A nanobody against a YtkA-like domain, swap by swap

The target, a YtkA-like domain-containing protein from Pseudomonadota: MPQGARAESASFALSFRLLPERIALAEHFALEYAICPKAGAILPAMVSVDAWMPEHRHGMNYKASVAALGGGRFRAQGLLFHMPGRWEFVFEAGGERLAHSVRIE

The starting nanobody: DVQLVESGGGLVQAGGSLGLSCAASGTIRNVYLVGWYRQAPGKQREMVATSIVGRPIIYADSAKGRFTISRDNAKNTVYLQMNSLKPEDTAVYYCNYLLKRGSRDYQDYWGQGTQVTVSS

Here is the predicted structure of the unmutated complex.
Amino acid sequence: MPQGARAESASFALSFRLLPERIALAEHFALEYAICPKAGAILPAMVSVDAWMPEHRHGMNYKASVAALGGGRFRAQGLLFHMPGRWEFVFEAGGERLAHSVRIE
Amino acid sequence: DVQLVESGGGLVQAGGSLGLSCAASGTIRNVYLVGWYRQAPGKQREMVATSIVGRPIIYADSAKGRFTISRDNAKNTVYLQMNSLKPEDTAVYYCNYLLKRGSRDYQDYWGQGTQVTVSS
């Protein structure tokens, strides 16, 4: 499992890291993540990621471009947060949702 | 306020080309980012190309080498030249402006979209 921030669902555990390590307002960033199936689960071929602001009910209004790197690892590119505040990453794997919040100053 | 209108979509054979335009009207000031996004049937909208003032242009991997974003500031118009089109490029294409209103205050605007259909 890669080191970094984490998210979890019933069937999966996920770790991710940001590229660069800090998200700057209105700057593009990338996100590398890895998913690990729990007992009985099958490694998904693709894990998508989106992001939104729950408190404003507003998102990026687009999905990040995701490439599979093999071995349950993925890279998402083209993310940009245009508002300061709390953003929530939402990963979709095998029909399950995994989420993690960050705050952008 | 700001209104964005895309045009130039249509039906084209695989391998063909299309040029898209996005005309911006209203109070256009401090344009920070212009971009093209697309939404294929049954999928979420995805980035195609973005241009931030003073930064290199970013293209999605699926668009690199085939698509070119450009703009005409005098006309407040952004373009997407699409070459070597594939059926996978079939989508509604949207333009996006991000206007900088302050050091921590950005406002985004989206157009209504223009349909591009690439037949095999």

The site is mostly loops. The binder's CDR1 and CDR2 meet target A26, E27 and H28, while CDR3 covers target L25, A26, H82, P84 and the terminal E105. The framework takes part too: binder Y37, R45, M47 and W110 gather around target Y62, and the R45 main chain hydrogen-bonds to that of target K63.

All structures and outcomes here are computed, not measured. Numbering is sequential along each chain and follows no antibody scheme. Each swap is made in the binder and judged against the parent, meaning the best design so far.

1. Y32H changes a CDR1 tyrosine that rests on target A26 and hydrogen-bonds to its backbone. The binder bearing Y32H is predicted to outperform the starting design and becomes the parent. Histidine keeps both interactions, while binder I52 picks up target E27 and binder W110 leaves target N61. The smaller ring may make the same bond with an easier fit, though the contacts don't settle this.

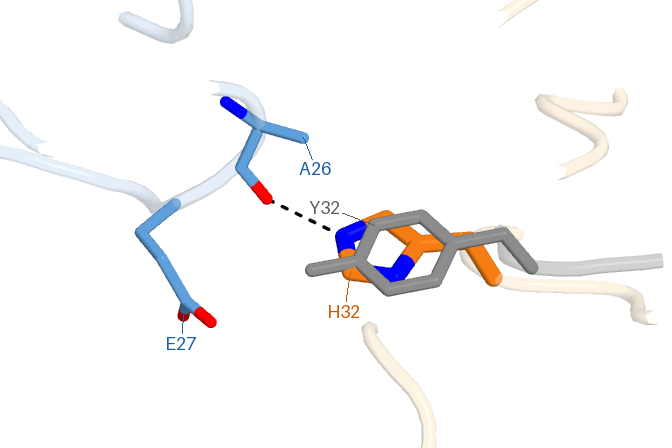
Y32H beside target A26 and E27, with the old side chain gray, the new one orange and target residues blue. Here and below, any dashes link polar atoms that lie close in one sampled model; the discussion ignores those that don't recur across predictions.

2. L98F puts an aromatic ring in CDR3 where leucine lies against target H82. The variant is expected to lose affinity, so leucine stays. Phenylalanine touches target L80 as well as H82, and binder Q44 stops packing against target K63. The ring reaches more surface, but it may suit the space less well than the compact leucine.

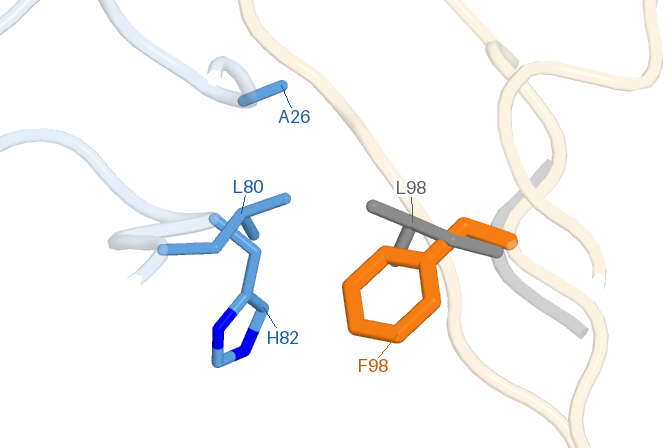
L98F with target A26, L80 and H82.

3. Y106G removes the CDR3 side chain that covers target L25 and A26. Predicted binding deteriorates sharply, and the parent stands. The variant cannot be placed reliably on the target, so there are no new contacts to read. Glycine presumably leaves a hydrophobic patch bare, and it may also loosen the loop.

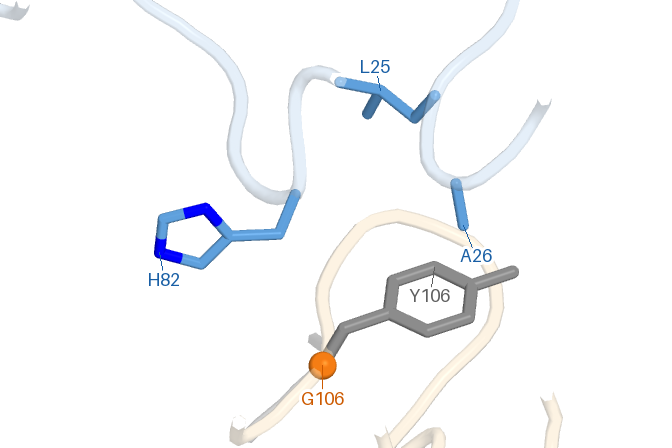
Y106G with target L25, A26 and H82.

4. I58Y replaces a CDR2 isoleucine that touches target H28. This binder outperforms the parent in the prediction, and Y58 is carried forward with H32. Tyrosine stays against target H28, and binder M47 now reaches target H28 and G78. The benefit could come from snugger local packing or from having a more polar residue here.

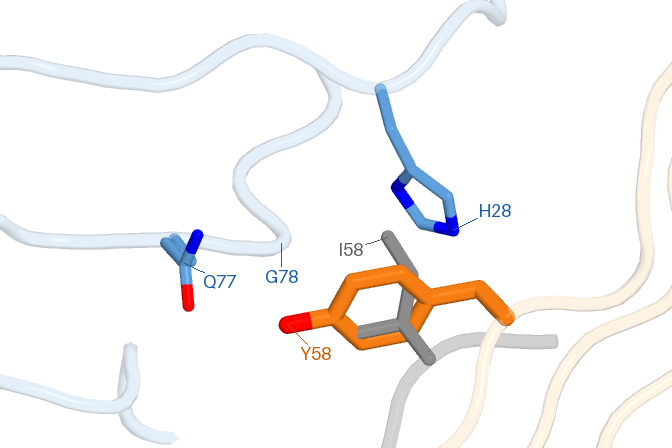
I58Y with target H28, Q77 and G78.

5. T50H enlarges a CDR2 threonine that hydrogen-bonds to target H28. The variant is predicted to lose affinity and is dropped. Histidine keeps that bond and presses on target H28 and Y62, but the framework contacts rearrange. Binder R45 loses its bond to the target N61 backbone and its packing on Y62, and binder M47 leaves target H28. The extra bulk probably disturbs its neighbors, at a cost that new contacts from binder Q44 and E46 don't repay.

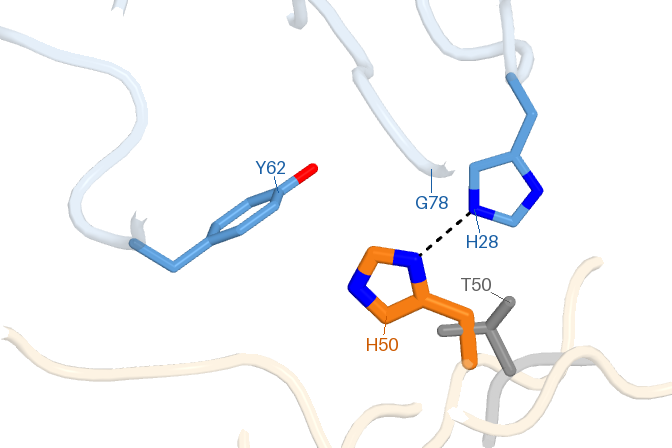
T50H with target H28, Y62 and G78.

6. L98Q trades the leucine against target H82 for a polar side chain of similar size. Modelled binding deteriorates, and the parent is kept. Glutamine only grazes target A26, L80 and H82, although binder R104 gains a salt bridge to target E105. The likely cost is the loss of nonpolar packing, with an amide left in its place that has no good partner.

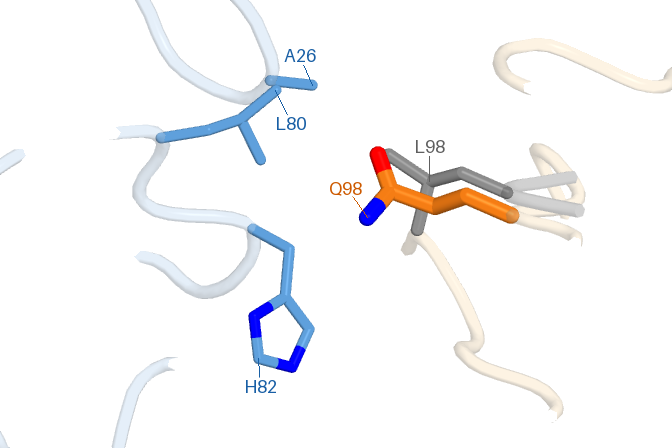
L98Q with target A26, L80 and H82.

7. L33N alters a CDR1 leucine that only brushes target L80. The binder bearing it is predicted to underperform the parent, so L33 remains. Asparagine makes the same marginal contact, and the interface offers no explanation. Perhaps leucine helps support the binder's own loops.

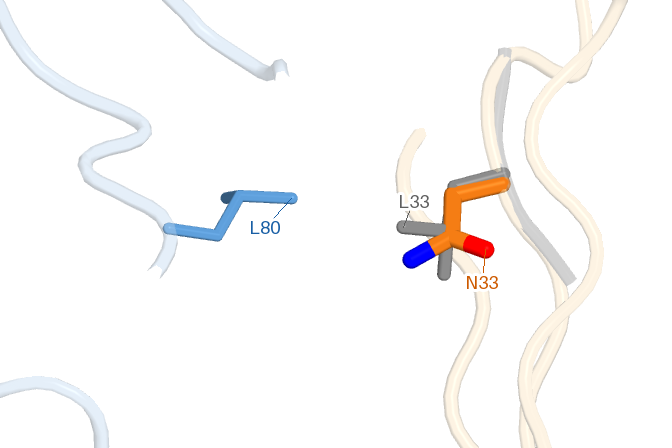
L33N with target L80.

8. Y106Q substitutes a flexible amide for the ring over target L25 and A26. The variant is expected to lose affinity and is set aside. Glutamine still meets both residues; elsewhere, binder R45 loses its bond to the target N61 backbone and binder E46 reaches target K63. A broad aromatic face probably covers this nonpolar patch better than a slim polar chain.

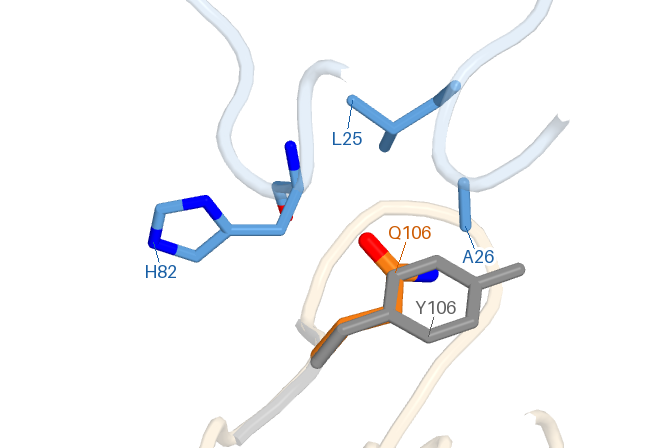
Y106Q with target L25, A26 and H82.

9. R55L takes away the CDR2 arginine that forms a salt bridge with target E27. Computed binding holds steady, and the parent keeps its arginine. Leucine lies against target E27, while binder R104 gains contact with target P84 and binder D108 hydrogen-bonds to target N61. The salt bridge may be worth little, as is common for exposed ion pairs, or the new contacts may offset its loss.

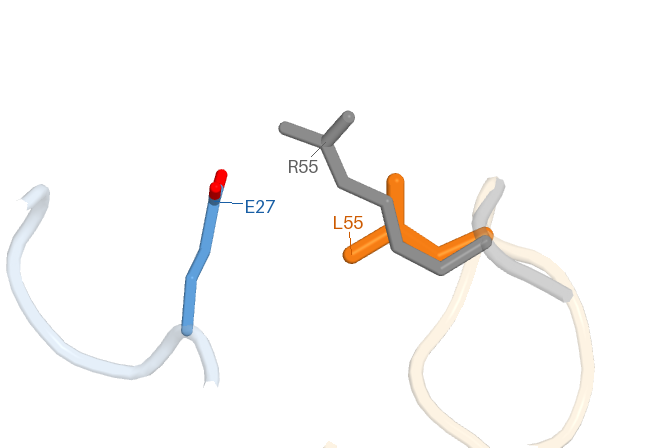
R55L with target E27.

10. L98F now goes into the parent carrying Y58, where leucine still sits against target H82. The binder is predicted to underperform this parent too and is not kept. Phenylalanine again spans target L80 and H82, and binder R104 picks up target P84. The Q44 contact lost in design 2 is not lost here, which points to the ring's own fit as the trouble.

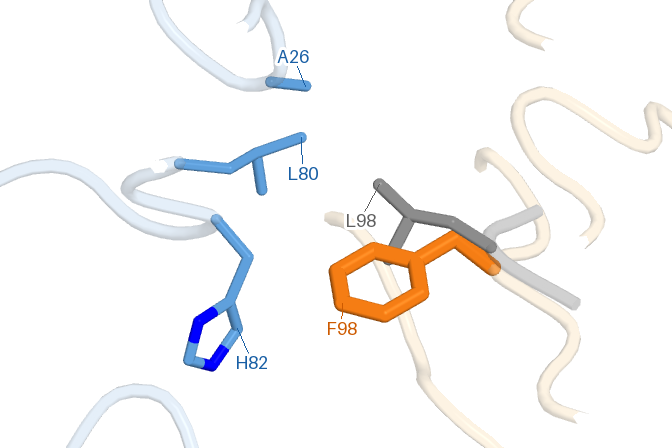
L98F in the Y58 background, with target A26, L80 and H82.

11. R104L replaces a CDR3 arginine that leans on target L25 and E105 and hydrogen-bonds to the E105 backbone. The variant is expected to match the parent's affinity, so the parent is unchanged. Leucine retains only the contact with target L25. That suggests the interactions with the target's terminus add little, or that better hydrophobic packing makes up for them.

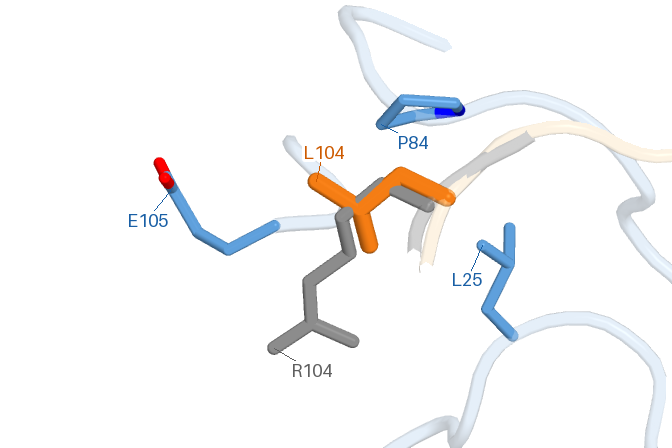
R104L with target L25, P84 and E105.

12. Y106K puts a charged chain where tyrosine covers target L25 and A26. Predicted binding deteriorates, and tyrosine stays. Lysine touches target A26 but not L25, and a new bond from binder Y58 to the target G78 backbone doesn't rescue it. Taken with glycine and glutamine, this argues that the patch prefers a large, mostly nonpolar ring.

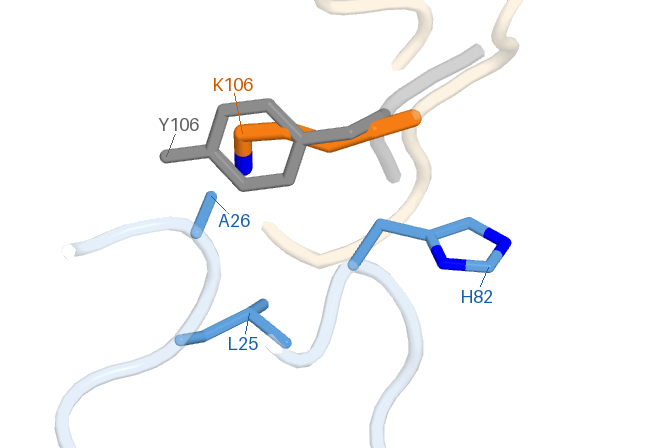
Y106K with target L25, A26 and H82.

13. I52Y changes a CDR2 isoleucine nestled against target E27 and H28. The binder bearing it underperforms the parent in the prediction and is discarded. Tyrosine hydrogen-bonds to both the backbone and the side chain of target H28, but H28 loses its bond to binder T50 and its contact with binder M47. Binder L98 also moves from target H82 to L80. The new bonds seem to come at the expense of a better existing arrangement.

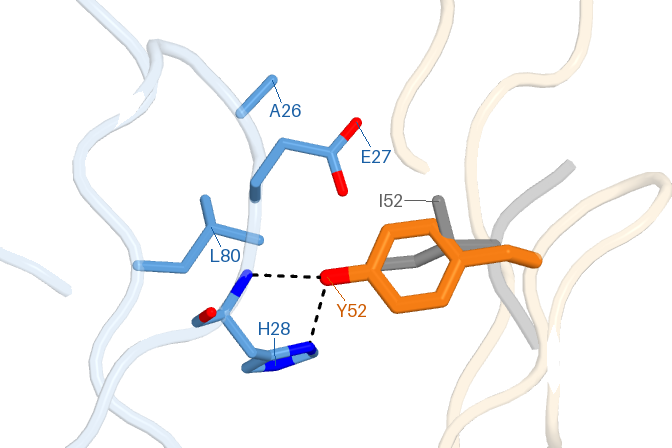
I52Y with target A26, E27, H28 and L80.

14. L98W installs the largest side chain in place of the leucine on target H82. The variant is predicted to lose a great deal of affinity, and leucine is retained. Tryptophan spreads over target A26, L80, F81 and H82, while binder R45 loses its bond to the target N61 backbone and binder E46 meets target K63. With phenylalanine costly and tryptophan more so, crowding is the likely cause, however extensive the contact looks.

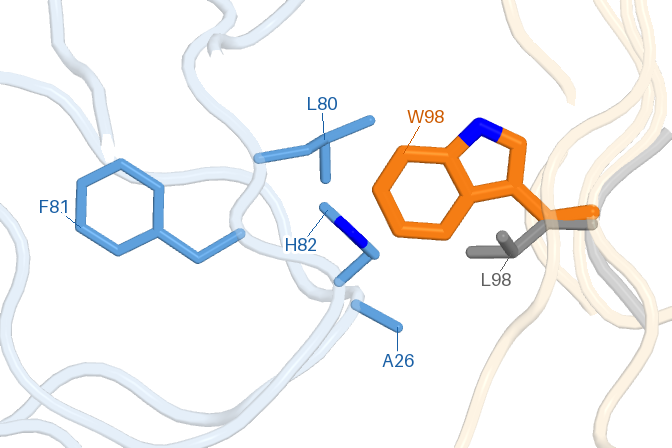
L98W with target A26, L80, F81 and H82.

15. I52F exchanges the isoleucine on target E27 and H28 for a ring with no hydroxyl. Modelled binding deteriorates, and the parent stands. Phenylalanine keeps both contacts and adds target L80, but binder M47 comes off target H28 and binder L98 off target H82. Tyrosine causes those same losses, so aromatic bulk here probably displaces neighboring side chains.

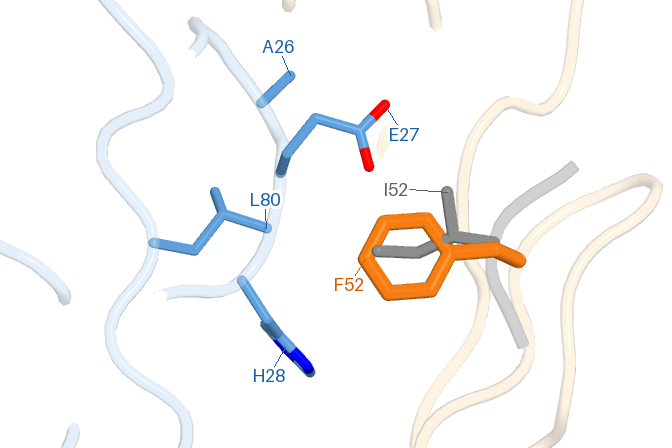
I52F with target A26, E27, H28 and L80.

16. Y58S cuts the tyrosine against target H28 down to a small polar residue. The binder is predicted to perform like the parent, which keeps Y58. Serine scarcely reaches target H28, binder M47 leaves target H28 and G78, and binder T50 loses its hydrogen bond. The contacts don't explain why this is tolerated. The gain in design 4 may owe more to removing isoleucine, or adding polarity, than to the ring itself.

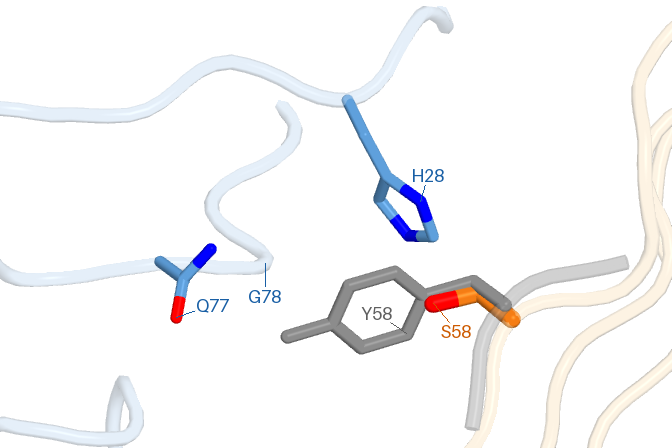
Y58S with target H28, Q77 and G78.

17. D108Y replaces a CDR3 aspartate that lies just within reach of target N61 and H82. The variant is expected to gain affinity and becomes the parent, now carrying H32, Y58 and Y108. Tyrosine settles against target H82, and binder R104 gains contact with target P84. The likely benefit is that a charge doing little at the interface gives way to a ring that can pack on the histidine.

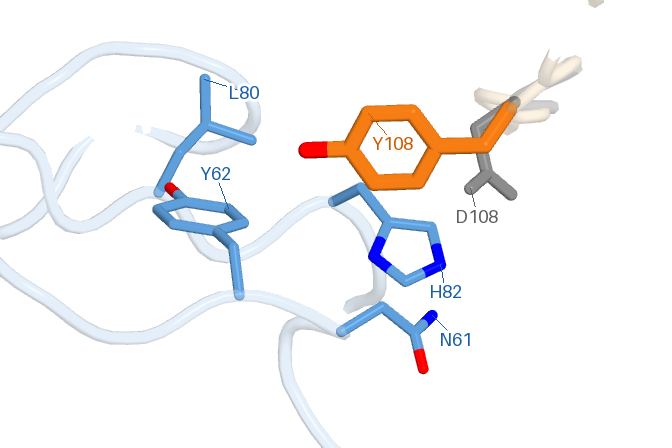
D108Y with target N61, Y62, L80 and H82.

18. T50E brings a longer, acidic side chain to the position where threonine hydrogen-bonds to target H28. Computed binding deteriorates severely, and threonine stays. The binder shifts on the target, with glutamate only skimming target H28, Y62 and L80. Binder Y37 and I52 find new contacts, but binder H32 loses its bond to target A26, and binder R45 and M47 leave target Y62 and H28, respectively. As with histidine, space seems short, and burying an unpaired charge would add to the cost.

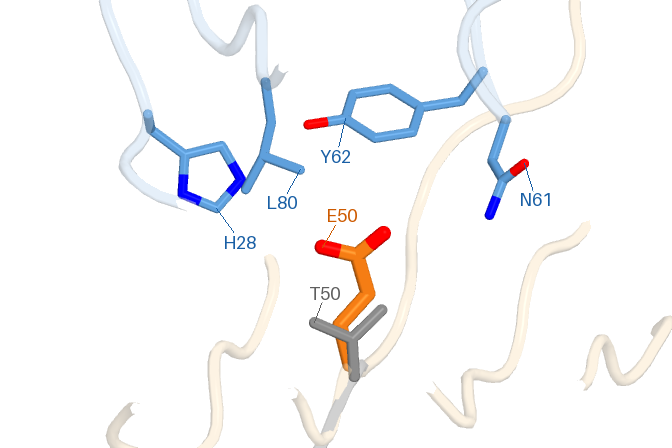
T50E with target H28, N61, Y62 and L80, the old binder superimposed on the new pose.

19. H32F substitutes a nonpolar ring for the histidine that rests on target A26 and bonds to its backbone. The binder bearing H32F is predicted to underperform the parent by a wide margin and is not kept. Phenylalanine still touches target A26 but cannot form the bond, and binder Y58 comes away from target H28. Tyrosine and histidine both make that backbone bond, so its absence is the most plausible cause.

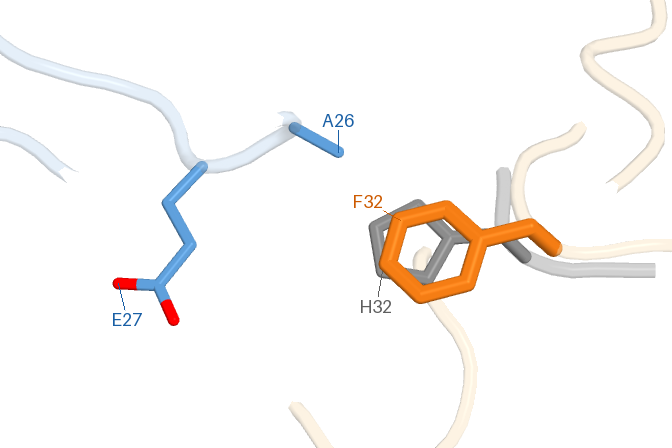
H32F with target A26 and E27.

The best design overall is design 17, Y32H/I58Y/D108Y. It is predicted to bind far better than the starting nanobody, and its interface is modelled with confidence.

Its sequence: DVQLVESGGGLVQAGGSLGLSCAASGTIRNVHLVGWYRQAPGKQREMVATSIVGRPIYYADSAKGRFTISRDNAKNTVYLQMNSLKPEDTAVYYCNYLLKRGSRDYQYYWGQGTQVTVSS

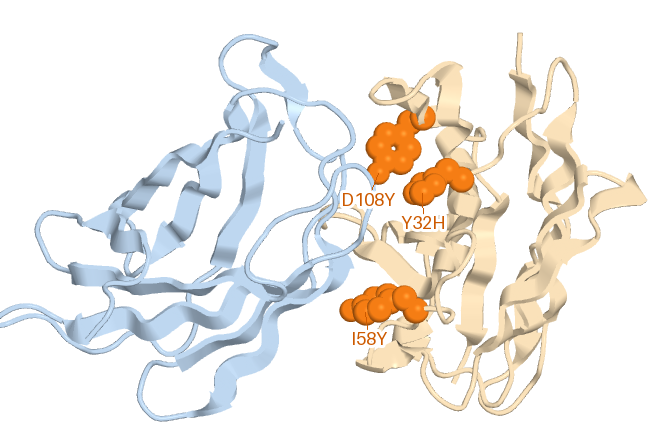
The final complex, with the target pale blue, the binder pale orange and the Y32H/I58Y/D108Y side chains as orange spheres.

For this target, the predictions favor a binder that covers the loop from target L25 to H28 and packs against target H82 without crowding either. At binder position 32 they favor a ring that can hydrogen-bond to the target A26 backbone, with histidine the best of those tried. They favor tyrosine at binder 106, over target L25 and A26, and tyrosine over aspartate at binder 108, against target H82. Binder T50, I52 and L98 do best as they are: a small, neutral hydroxyl residue and a branched aliphatic one at target H28, and a leucine at target H82. Binder L33 is also preferred to asparagine, despite its slight contact. The framework around target Y62 and K63 supplies the rest of the modelled interface, though no swap tests it directly.

There is more latitude at binder 58, where tyrosine and serine fare alike, and at binder 55 and 104, where either arginine can give way to leucine. The changes to avoid, by these predictions, are bulk or negative charge at binder 50, aromatic rings at 52 and 98, a polar amide at 98, and loss of either the ring at 106 or the hydrogen bond at 32. Extra contacts alone are a poor guide here, since several larger side chains touch more of the target and still weaken predicted binding.